Reshaping an antibody Fv against a bacterial antitoxin

The surface that the binder covered was a mostly helical face of a bacterial antitoxin, rich in lysine and arginine, with acidic residues and small alanines among them. Every structure and every effect on binding described here was computed rather than measured.

Target sequence: MGYYKTIEGKKYDGELLDHAEKMTSGSGDGRISMADAEKLIKAVKDGDSYTDIEKDSVSYIRKNYKWTDAADEWFRAEVKKWAATK

Starting Fv: VH: QVQLVQSGAEVKKPGASVKVSCKASGYTFTDYYINWVRQAPGQGLEWMGWINTDSGNTNYAQKVQGRVTMTADTSTSTAYMDLRSLRSDDTAVYYCARGGKAFSNYLYGEMDVWGQGTTVTVSS VL: DIVMTQTPLSLSVTPGQPASISCKSSQSLAEDFANIEEYWYLQKPGQPPQLLIYEFPVRASGVPDRFSGSGSGTDFTLKISRVEAEDVGIYYCMQDYKGILTFGQGTKVEIK

Structure prediction before any mutation:
Amino acid sequence: MGYYKTIEGKKYDGELLDHAEKMTSGSGDGRISMADAEKLIKAVKDGDSYTDIEKDSVSYIRKNYKWTDAADEWFRAEVKKWAATK
Amino acid sequence: QVQLVQSGAEVKKPGASVKVSCKASGYTFTDYYINWVRQAPGQGLEWMGWINTDSGNTNYAQKVQGRVTMTADTSTSTAYMDLRSLRSDDTAVYYCARGGKAFSNYLYGEMDVWGQGTTVTVSS
Amino acid sequence: DIVMTQTPLSLSVTPGQPASISCKSSQSLAEDFANIEEYWYLQKPGQPPQLLIYEFPVRASGVPDRFSGSGSGTDFTLKISRVEAEDVGIYYCMQDYKGILTFGQGTKVEIK
């Protein structure tokens, strides 16, 4: 299953990366906002498993897109809490 | 391709200083933290500190605070660790390791590339 | 000082059997998930350490999927679903809390 994006030979969750791209390419300040981070968390938690491709995709988005300080801090905490239940 | 090459083995007397170099190649040196980690014979890994290679900012482990200085020369893509007032229990293999991206304030410990290690022996 | 406690310190495993190594931090993490990252390293005989798990529980590039991480905060675990001969060495957990890095004591894994 799934829509993937390949970047430098590695596969990522295409829907997650599309979300991050849309969140940073509009008329805002180019950063993932708190509201955006909440949407990303929902997409990651969808399906009740934290797959290797989702893990890689979350890591990629954290490293390659800009975030507001609040969103970055919140998102990192939420992913870690959720990953701990899996 | 990405590589950290360290200076050669050193033998020192107690009270002396040692300066270990770590030359980076295959990537943009100022984009990543450099960590220093040591390992005494038969012992575990011990983190000594990191340097932000762009800003020069450092953070040192409490155990070596006051005796260590970490520097980076961006013109030669080389990190240095200078340990002073050596004691016999400083005998160890000293590693440099590339940390996470330097603009990140949370990826310090993502050490994906390590140097070959430099043995420092402090003989009594 | 933060203390990272690994258990067990030594492990002798029949090939093909699972193995599990636990790591506990003396520091409470309940209120500060955003400022902590957990890692696992493997040091094979005569080699520098190599990264296995980062941004816990993400596997590093090239690490087989028989390696996985689980756990929360101050208590986290490395699991190897089927130990192979190439997995021998000393496993270290590490915690990064606000830029202070602390290794566990190491767990030596051998094949019996």
């Amino acid at each position: 299953m799934g829509y993937y994006k390949t970047i430098e030979g590695k596969k990522y969750d295409g829907e997650l990366l599309d979300h991050a791209e849309k969140m940073t390419s509009g008329s805002g300040d180019g950063r993932i906002s708190m509201a955006d981070a909440e949407k990303l968390i929902k997409a990651v938690k969808d399906g009740d498993s934290y797959t290797d491709i989702e893990k890689d995709s979350v890591s990629y988005i954290r490293k390659n897109y800009k975030w507001t300080d609040a969103a970055d801090e919140w998102f990192r905490a939420e992913v870690k809490k959720w990953a701990a239940t899996k | 391709q990405v590589q950290l090459v360290q200076s050669g083995a050193e033998v020192k007397k107690p009270g002396a200083s040692v300066k270990v170099s770590c030359k980076a190649s295959g990537y943009t040196f100022t984009d990543y933290y450099i960590n220093w980690v040591r390992q005494a014979p038969g012992q575990g890994l011990e983190w000594m500190g990191w340097i932000n290679t762009d800003s020069g900012n450092t953070n040192y482990a409490q155990k070596v605070q006051g005796r260590v200085t970490m520097t980076a020369d961006t013109s030669t893509s080389t990190a240095y660790m200078d340990l002073r007032s050596l004691r016999s229990d400083d005998t160890a293999v000293y590693y440099c390791a590339r940390g996470g991206k330097a603009f990140s304030n949370y990826l310090y410990g993502e050490m994906d590339v390590w140097g070959q290690g430099t043995t420092v022996t402090v003989s009594s | 000082d933060i203390v990272m406690t690994q258990t067990p310190l030594s492990l002798s495993v029949t090939p093909g059997q699972p193995a599990s190594i636990s790591c506990k931090s003396s520091q409470s993490l309940a209120e500060d998930f955003a400022n902590i990252e957990e890692y696992w390293y493997l040091q094979k005989p005569g080699q520098p350490p190599q990264l296995l798990i980062y941004e816990f529980p993400v596997r590093a590039s090239g690490v087989p999927d028989r390696f996985s991480g689980s756990g929360s905060g101050t208590d986290f675990t490395l699991k190897i679903s089927r130990v192979e001969a190439e997995d021998v060495g000393i496993y270290y957990c590490m915690q990064d809390y606000k830029g202070i890095l602390t290794f566990g004591q190491g767990t030596k894994v051998e094949i019996k």

Numbering runs sequentially along each chain, without an antibody scheme. Binder residues carry VH or VL, and unlabelled residues belong to the target. Each step was made on the template, meaning the best design up to that point.

The first step was F to Y at VL position 33, in CDR-L1, where the phenylalanine lay against A77, K80 and K81. The replacement rendered the binder stickier in the prediction and became the template. Tyrosine kept the same neighbours, and VL S72 reached A84. A hydroxyl probably suited a ring lying between the charged tips of lysines.

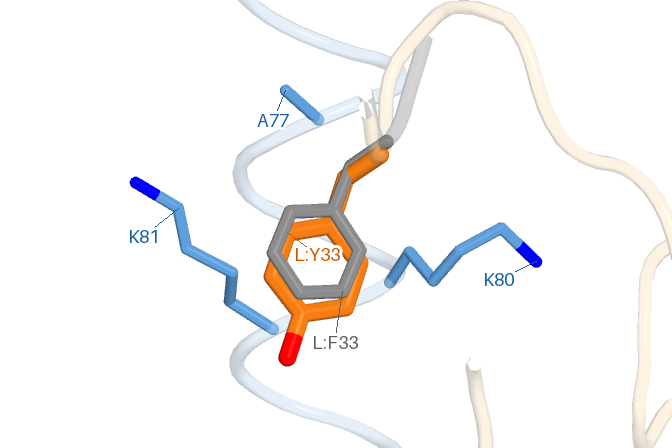
F to Y at VL position 33, with the old side chain gray, the new one orange and target residues A77, K80 and K81 blue. Dashes in these pictures mark polar contacts in a single prediction; some don't hold up in repeat predictions, and the text doesn't count them.

Next came F to L at VL position 56 and R to S at VL position 59, both in CDR-L2. The phenylalanine had no lasting contact, while the arginine formed a salt bridge with D52. The predicted outcome was a decline, so the template stood. The variant could not be placed reliably; losing the bridge was a plausible cause, though neither replacement was isolated.

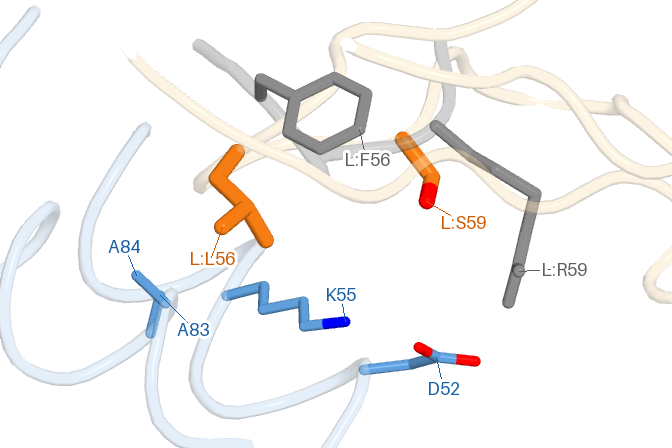
F to L at VL position 56 and R to S at VL position 59, with D52, K55, A83 and A84.

Y to Q at VL position 33 and E to A at VL position 37 replaced the ring on A77, K80 and K81 and a glutamate paired with R62 and K80. Together they shifted predicted binding very unfavorably and were dropped. No trustworthy pose emerged. I suspect CDR-L1 could not spare aromatic packing and charge pairing at once.

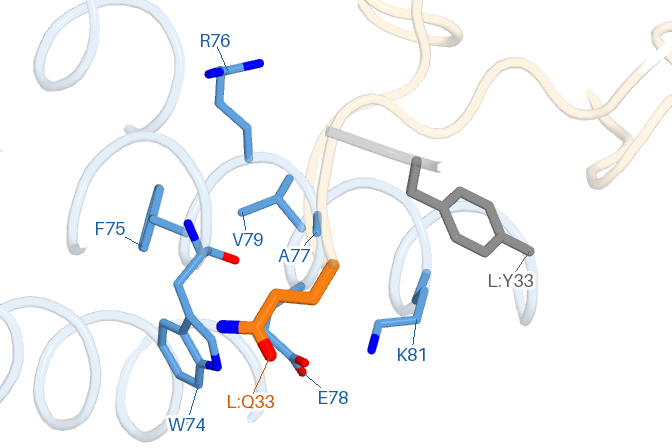
Y to Q at VL position 33, laid onto the earlier design's pose, near R76, A77 and K81.

P to L at VL position 57 changed a CDR-L2 residue resting on K55. In a word, the prediction was better, and this became the template. Leucine touched both K55 and Y50, and VL F56 settled onto K80 and A83. Packing lapsed between VH Y106 and R62, VL V58 and K55, and VL S72 and A84. Leucine's longer reach, perhaps helped by a freer backbone, apparently outweighed those losses.

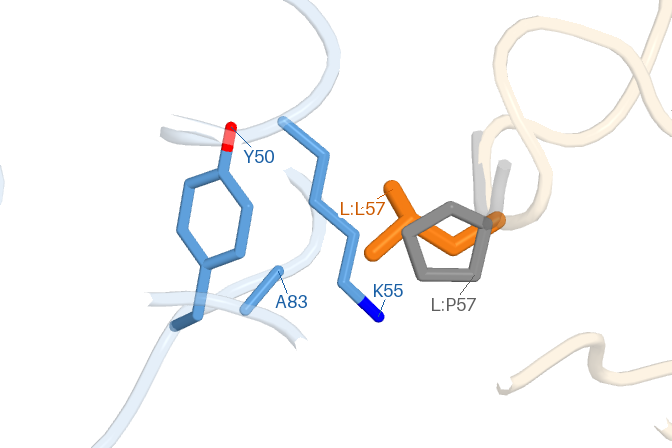
P to L at VL position 57, with Y50, K55 and A83.

Y to A at VH position 106, in CDR-H3, came with Y to R at VL position 33. The former tyrosine leaned on R76 and hydrogen-bonded to the R62 backbone; the latter covered A77, K80 and K81. The pair made the modelled binder less sticky and was discarded. Alanine lost touch with the target and arginine held only K80, although contacts appeared elsewhere at K63 and S59. The rings presumably supplied packing that neither substitute matched.

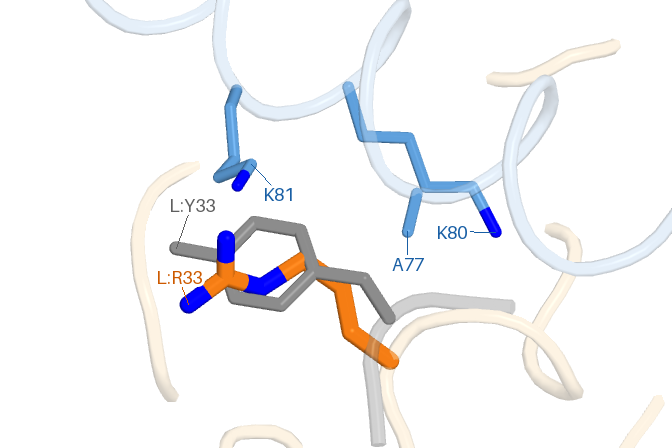
Y to R at VL position 33, with A77, K80 and K81.

In CDR-H3, F to W at VH position 103 accompanied S to I at VH position 104. The phenylalanine had grazed K63, and the serine had no regular partner. The computed outcome was an improvement, and both were carried forward. Tryptophan made no persistent contact, but VH I104 and VH L107 met K63, VL E55 paired with its charge, and VL A34 leaned on R76. VH Y106 lost its bond to R62. Covering the lysine's hydrocarbon stem may have helped, but the credit belonged to the pair.

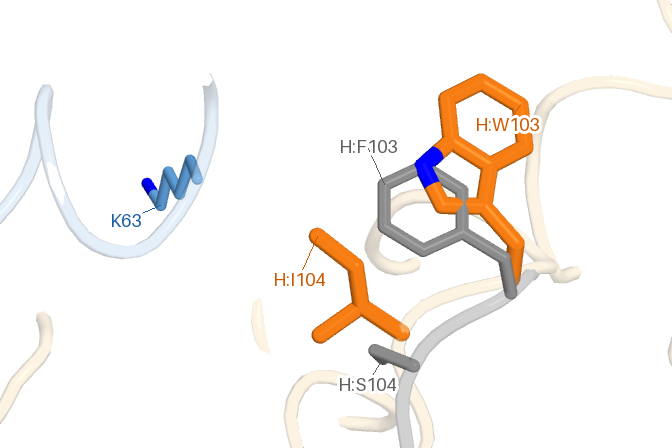
S to I at VH position 104 and F to W at VH position 103, with K63.

I to R at VL position 100 altered a CDR-L3 residue with no stable hold on the target. Placed in the template, it left predicted binding about where it was and was not kept. Arginine found no partner either, which probably explained the indifference, although VL A34 stopped packing against R76.

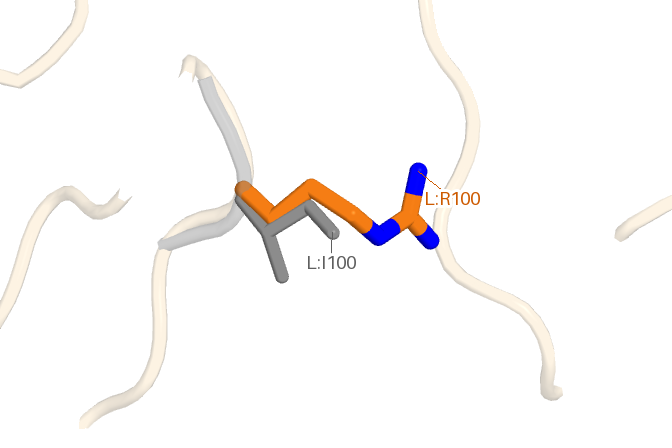
I to R at VL position 100, with no target residue near enough to draw.

I to T at VH position 104 and A to S at VL position 34 followed. The isoleucine had rested on K63; the CDR-L1 alanine sat against E73 and R76, its backbone hydrogen-bonded to R76. My one-word summary of the prediction would be worse, and the template stayed. Threonine let go of K63, while serine retained E73 and the backbone bond. VL Y54 engaged K63 as VL E55 lost its bridge there. Either site may have preferred a nonpolar side chain.

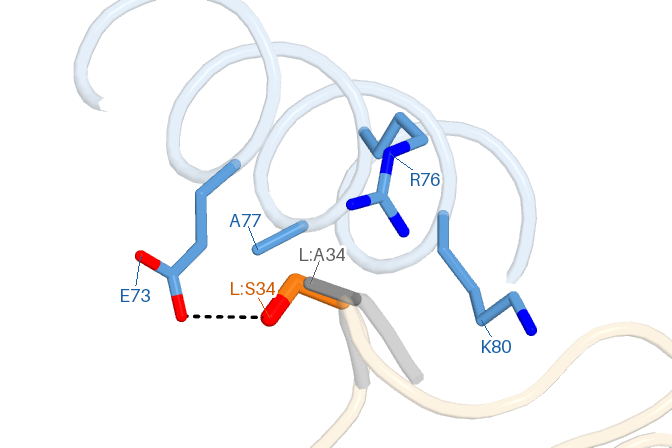
A to S at VL position 34, with E73, R76, A77 and K80.

F to W at VL position 56 enlarged the ring lying on K80 and A83. The modelled binder was about as sticky as before, so phenylalanine remained. Tryptophan touched the same residues, suggesting that the extra ring area found little more to cover.

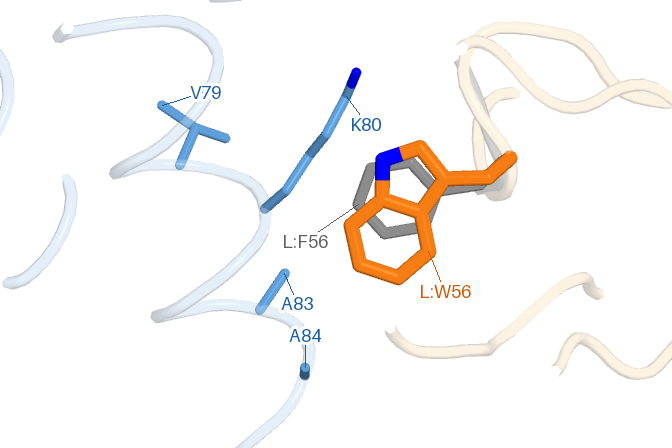
F to W at VL position 56, with V79, K80, A83 and A84.

V to A at VL position 58 trimmed a CDR-L2 side chain that by now lay against K55 again. The predicted outcome was essentially no change, and valine was retained. Alanine only brushed K55, D56 and S59. VH Y106 and VL F56 gained contacts while VH L107 and VL A34 lost some, so the effects may have cancelled.

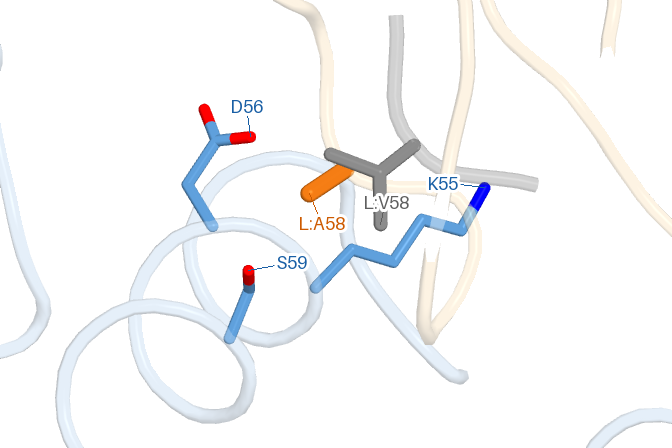
V to A at VL position 58, with K55, D56 and S59.

Y to P at VH position 106 replaced the ring leaning on R76. It shifted computed binding unfavorably and was set aside. Proline still touched R76, but VL A34 lost its packing there and VL E55 its bridge to K63. Proline offers less surface and constrains the backbone, and either could have mattered.

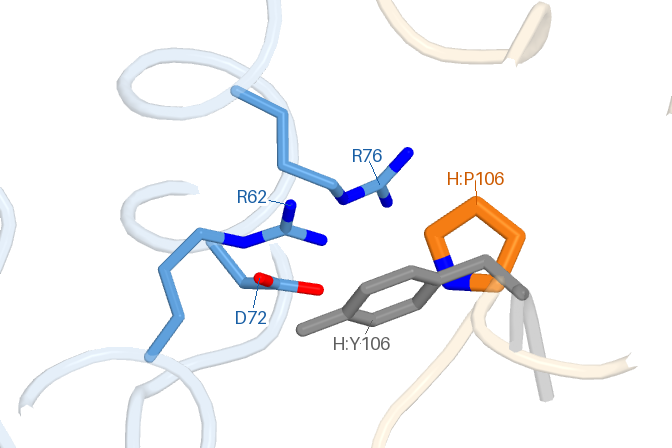
Y to P at VH position 106, with R62, D72 and R76.

A to G at VL position 34 removed the methyl group beside E73 and R76. Summed up briefly, the prediction was far worse, and alanine stayed. There was no dependable pose to inspect. Since the alanine's packing had lapsed in other variants without cost, I suspect glycine loosened the loop that presented the backbone hydrogen bond to R76.

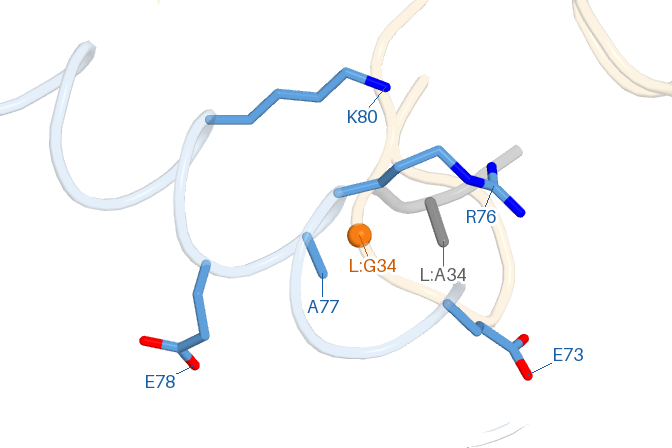
A to G at VL position 34, laid onto the earlier design's pose, near E73, R76 and A77.

N to H at VL position 35, in CDR-L1, was paired with Y to I at VL position 54, in the framework. The asparagine had skimmed E73 and R76, and the tyrosine K10, S59 and K63. The pair rendered the binder stickier by prediction and became the template. Histidine still only skimmed E73 and R76, and isoleucine S59 and K63, while VL A34 lost its packing on R76 and VL E55 its bridge to K63. The contacts did not explain the gain.

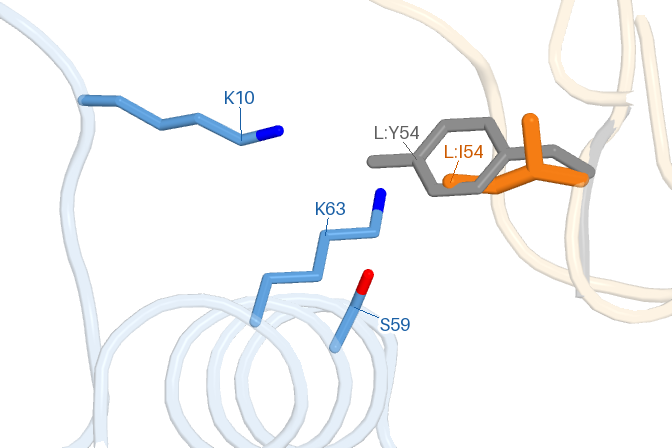
Y to I at VL position 54, with K10, S59 and K63.

Y to L at VH position 106 and L to R at VH position 107 changed the residues resting on R76 and K63, respectively. The predicted outcome was a steep decline, and neither was kept. Both contacts persisted, but the arginine brought positive charge close to R62 and K63. Repulsion seemed likely, possibly compounded by losing the tyrosine ring.

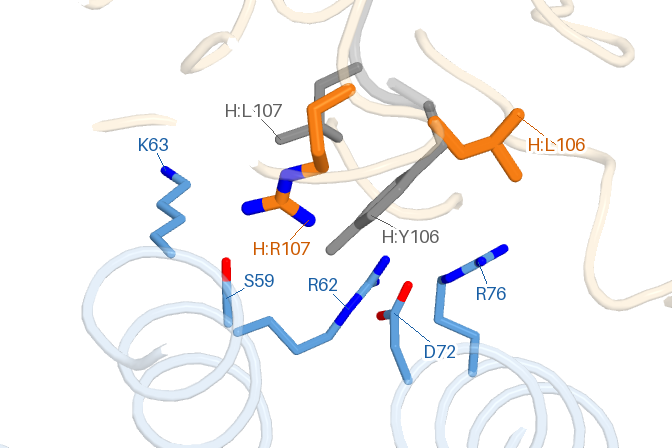
L to R at VH position 107 and Y to L at VH position 106, near R62, K63 and R76.

I to W at VL position 54 and F to Y at VL position 56 replaced a light touch on S59 and K63 and the ring on K80 and A83. They shifted modelled binding very unfavorably, leaving the template unchanged. Tryptophan pressed against S59 and K63, VL E55 lost its packing on S59, and tyrosine kept K80 but not A83. Crowding by the tryptophan or a poorly placed hydroxyl could have been responsible.

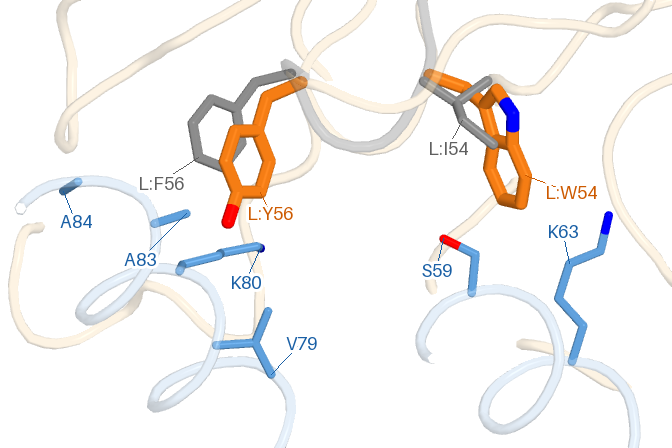
F to Y at VL position 56 and I to W at VL position 54, near S59, K63, K80 and A83.

The best design carried VH W103 and VH I104 together with VL Y33, VL H35, VL I54 and VL L57. It had a confidently modelled interface and was predicted to bind far better than the starting Fv.

Final Fv: VH: QVQLVQSGAEVKKPGASVKVSCKASGYTFTDYYINWVRQAPGQGLEWMGWINTDSGNTNYAQKVQGRVTMTADTSTSTAYMDLRSLRSDDTAVYYCARGGKAWINYLYGEMDVWGQGTTVTVSS VL: DIVMTQTPLSLSVTPGQPASISCKSSQSLAEDYAHIEEYWYLQKPGQPPQLLIIEFLVRASGVPDRFSGSGSGTDFTLKISRVEAEDVGIYYCMQDYKGILTFGQGTKVEIK

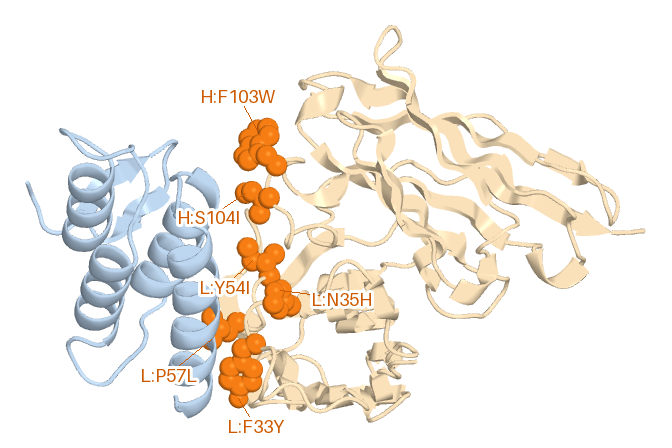
The whole final complex, with the target pale blue, the binder pale orange and side chains that differ from the start as orange spheres.

The predictions favored a binder that covered the stems of this target's lysines and arginines and offered opposite charges to their tips. That meant aromatic rings at VL 33 and VL 56 around K80, tyrosine at VH 106 on R76, leucine at VL 57 reaching Y50 and K55, and aliphatic side chains at VH 104 and VH 107 on K63. Alanine suited VL 34, whose backbone bonded to R76. The favored design also paired VL E37 and VL E55 with R62, VH E110 with K63, and VL R59 with D52, although none of these bridges was tested alone.

The predictions disfavored glycine at VL 34 and proline at VH 106. On the less certain evidence of paired replacements, they also argued against removing VL E37 or VL R59, giving up the ring at VL 33, placing tryptophan at VL 54, or bringing positive charge near R62 and K63.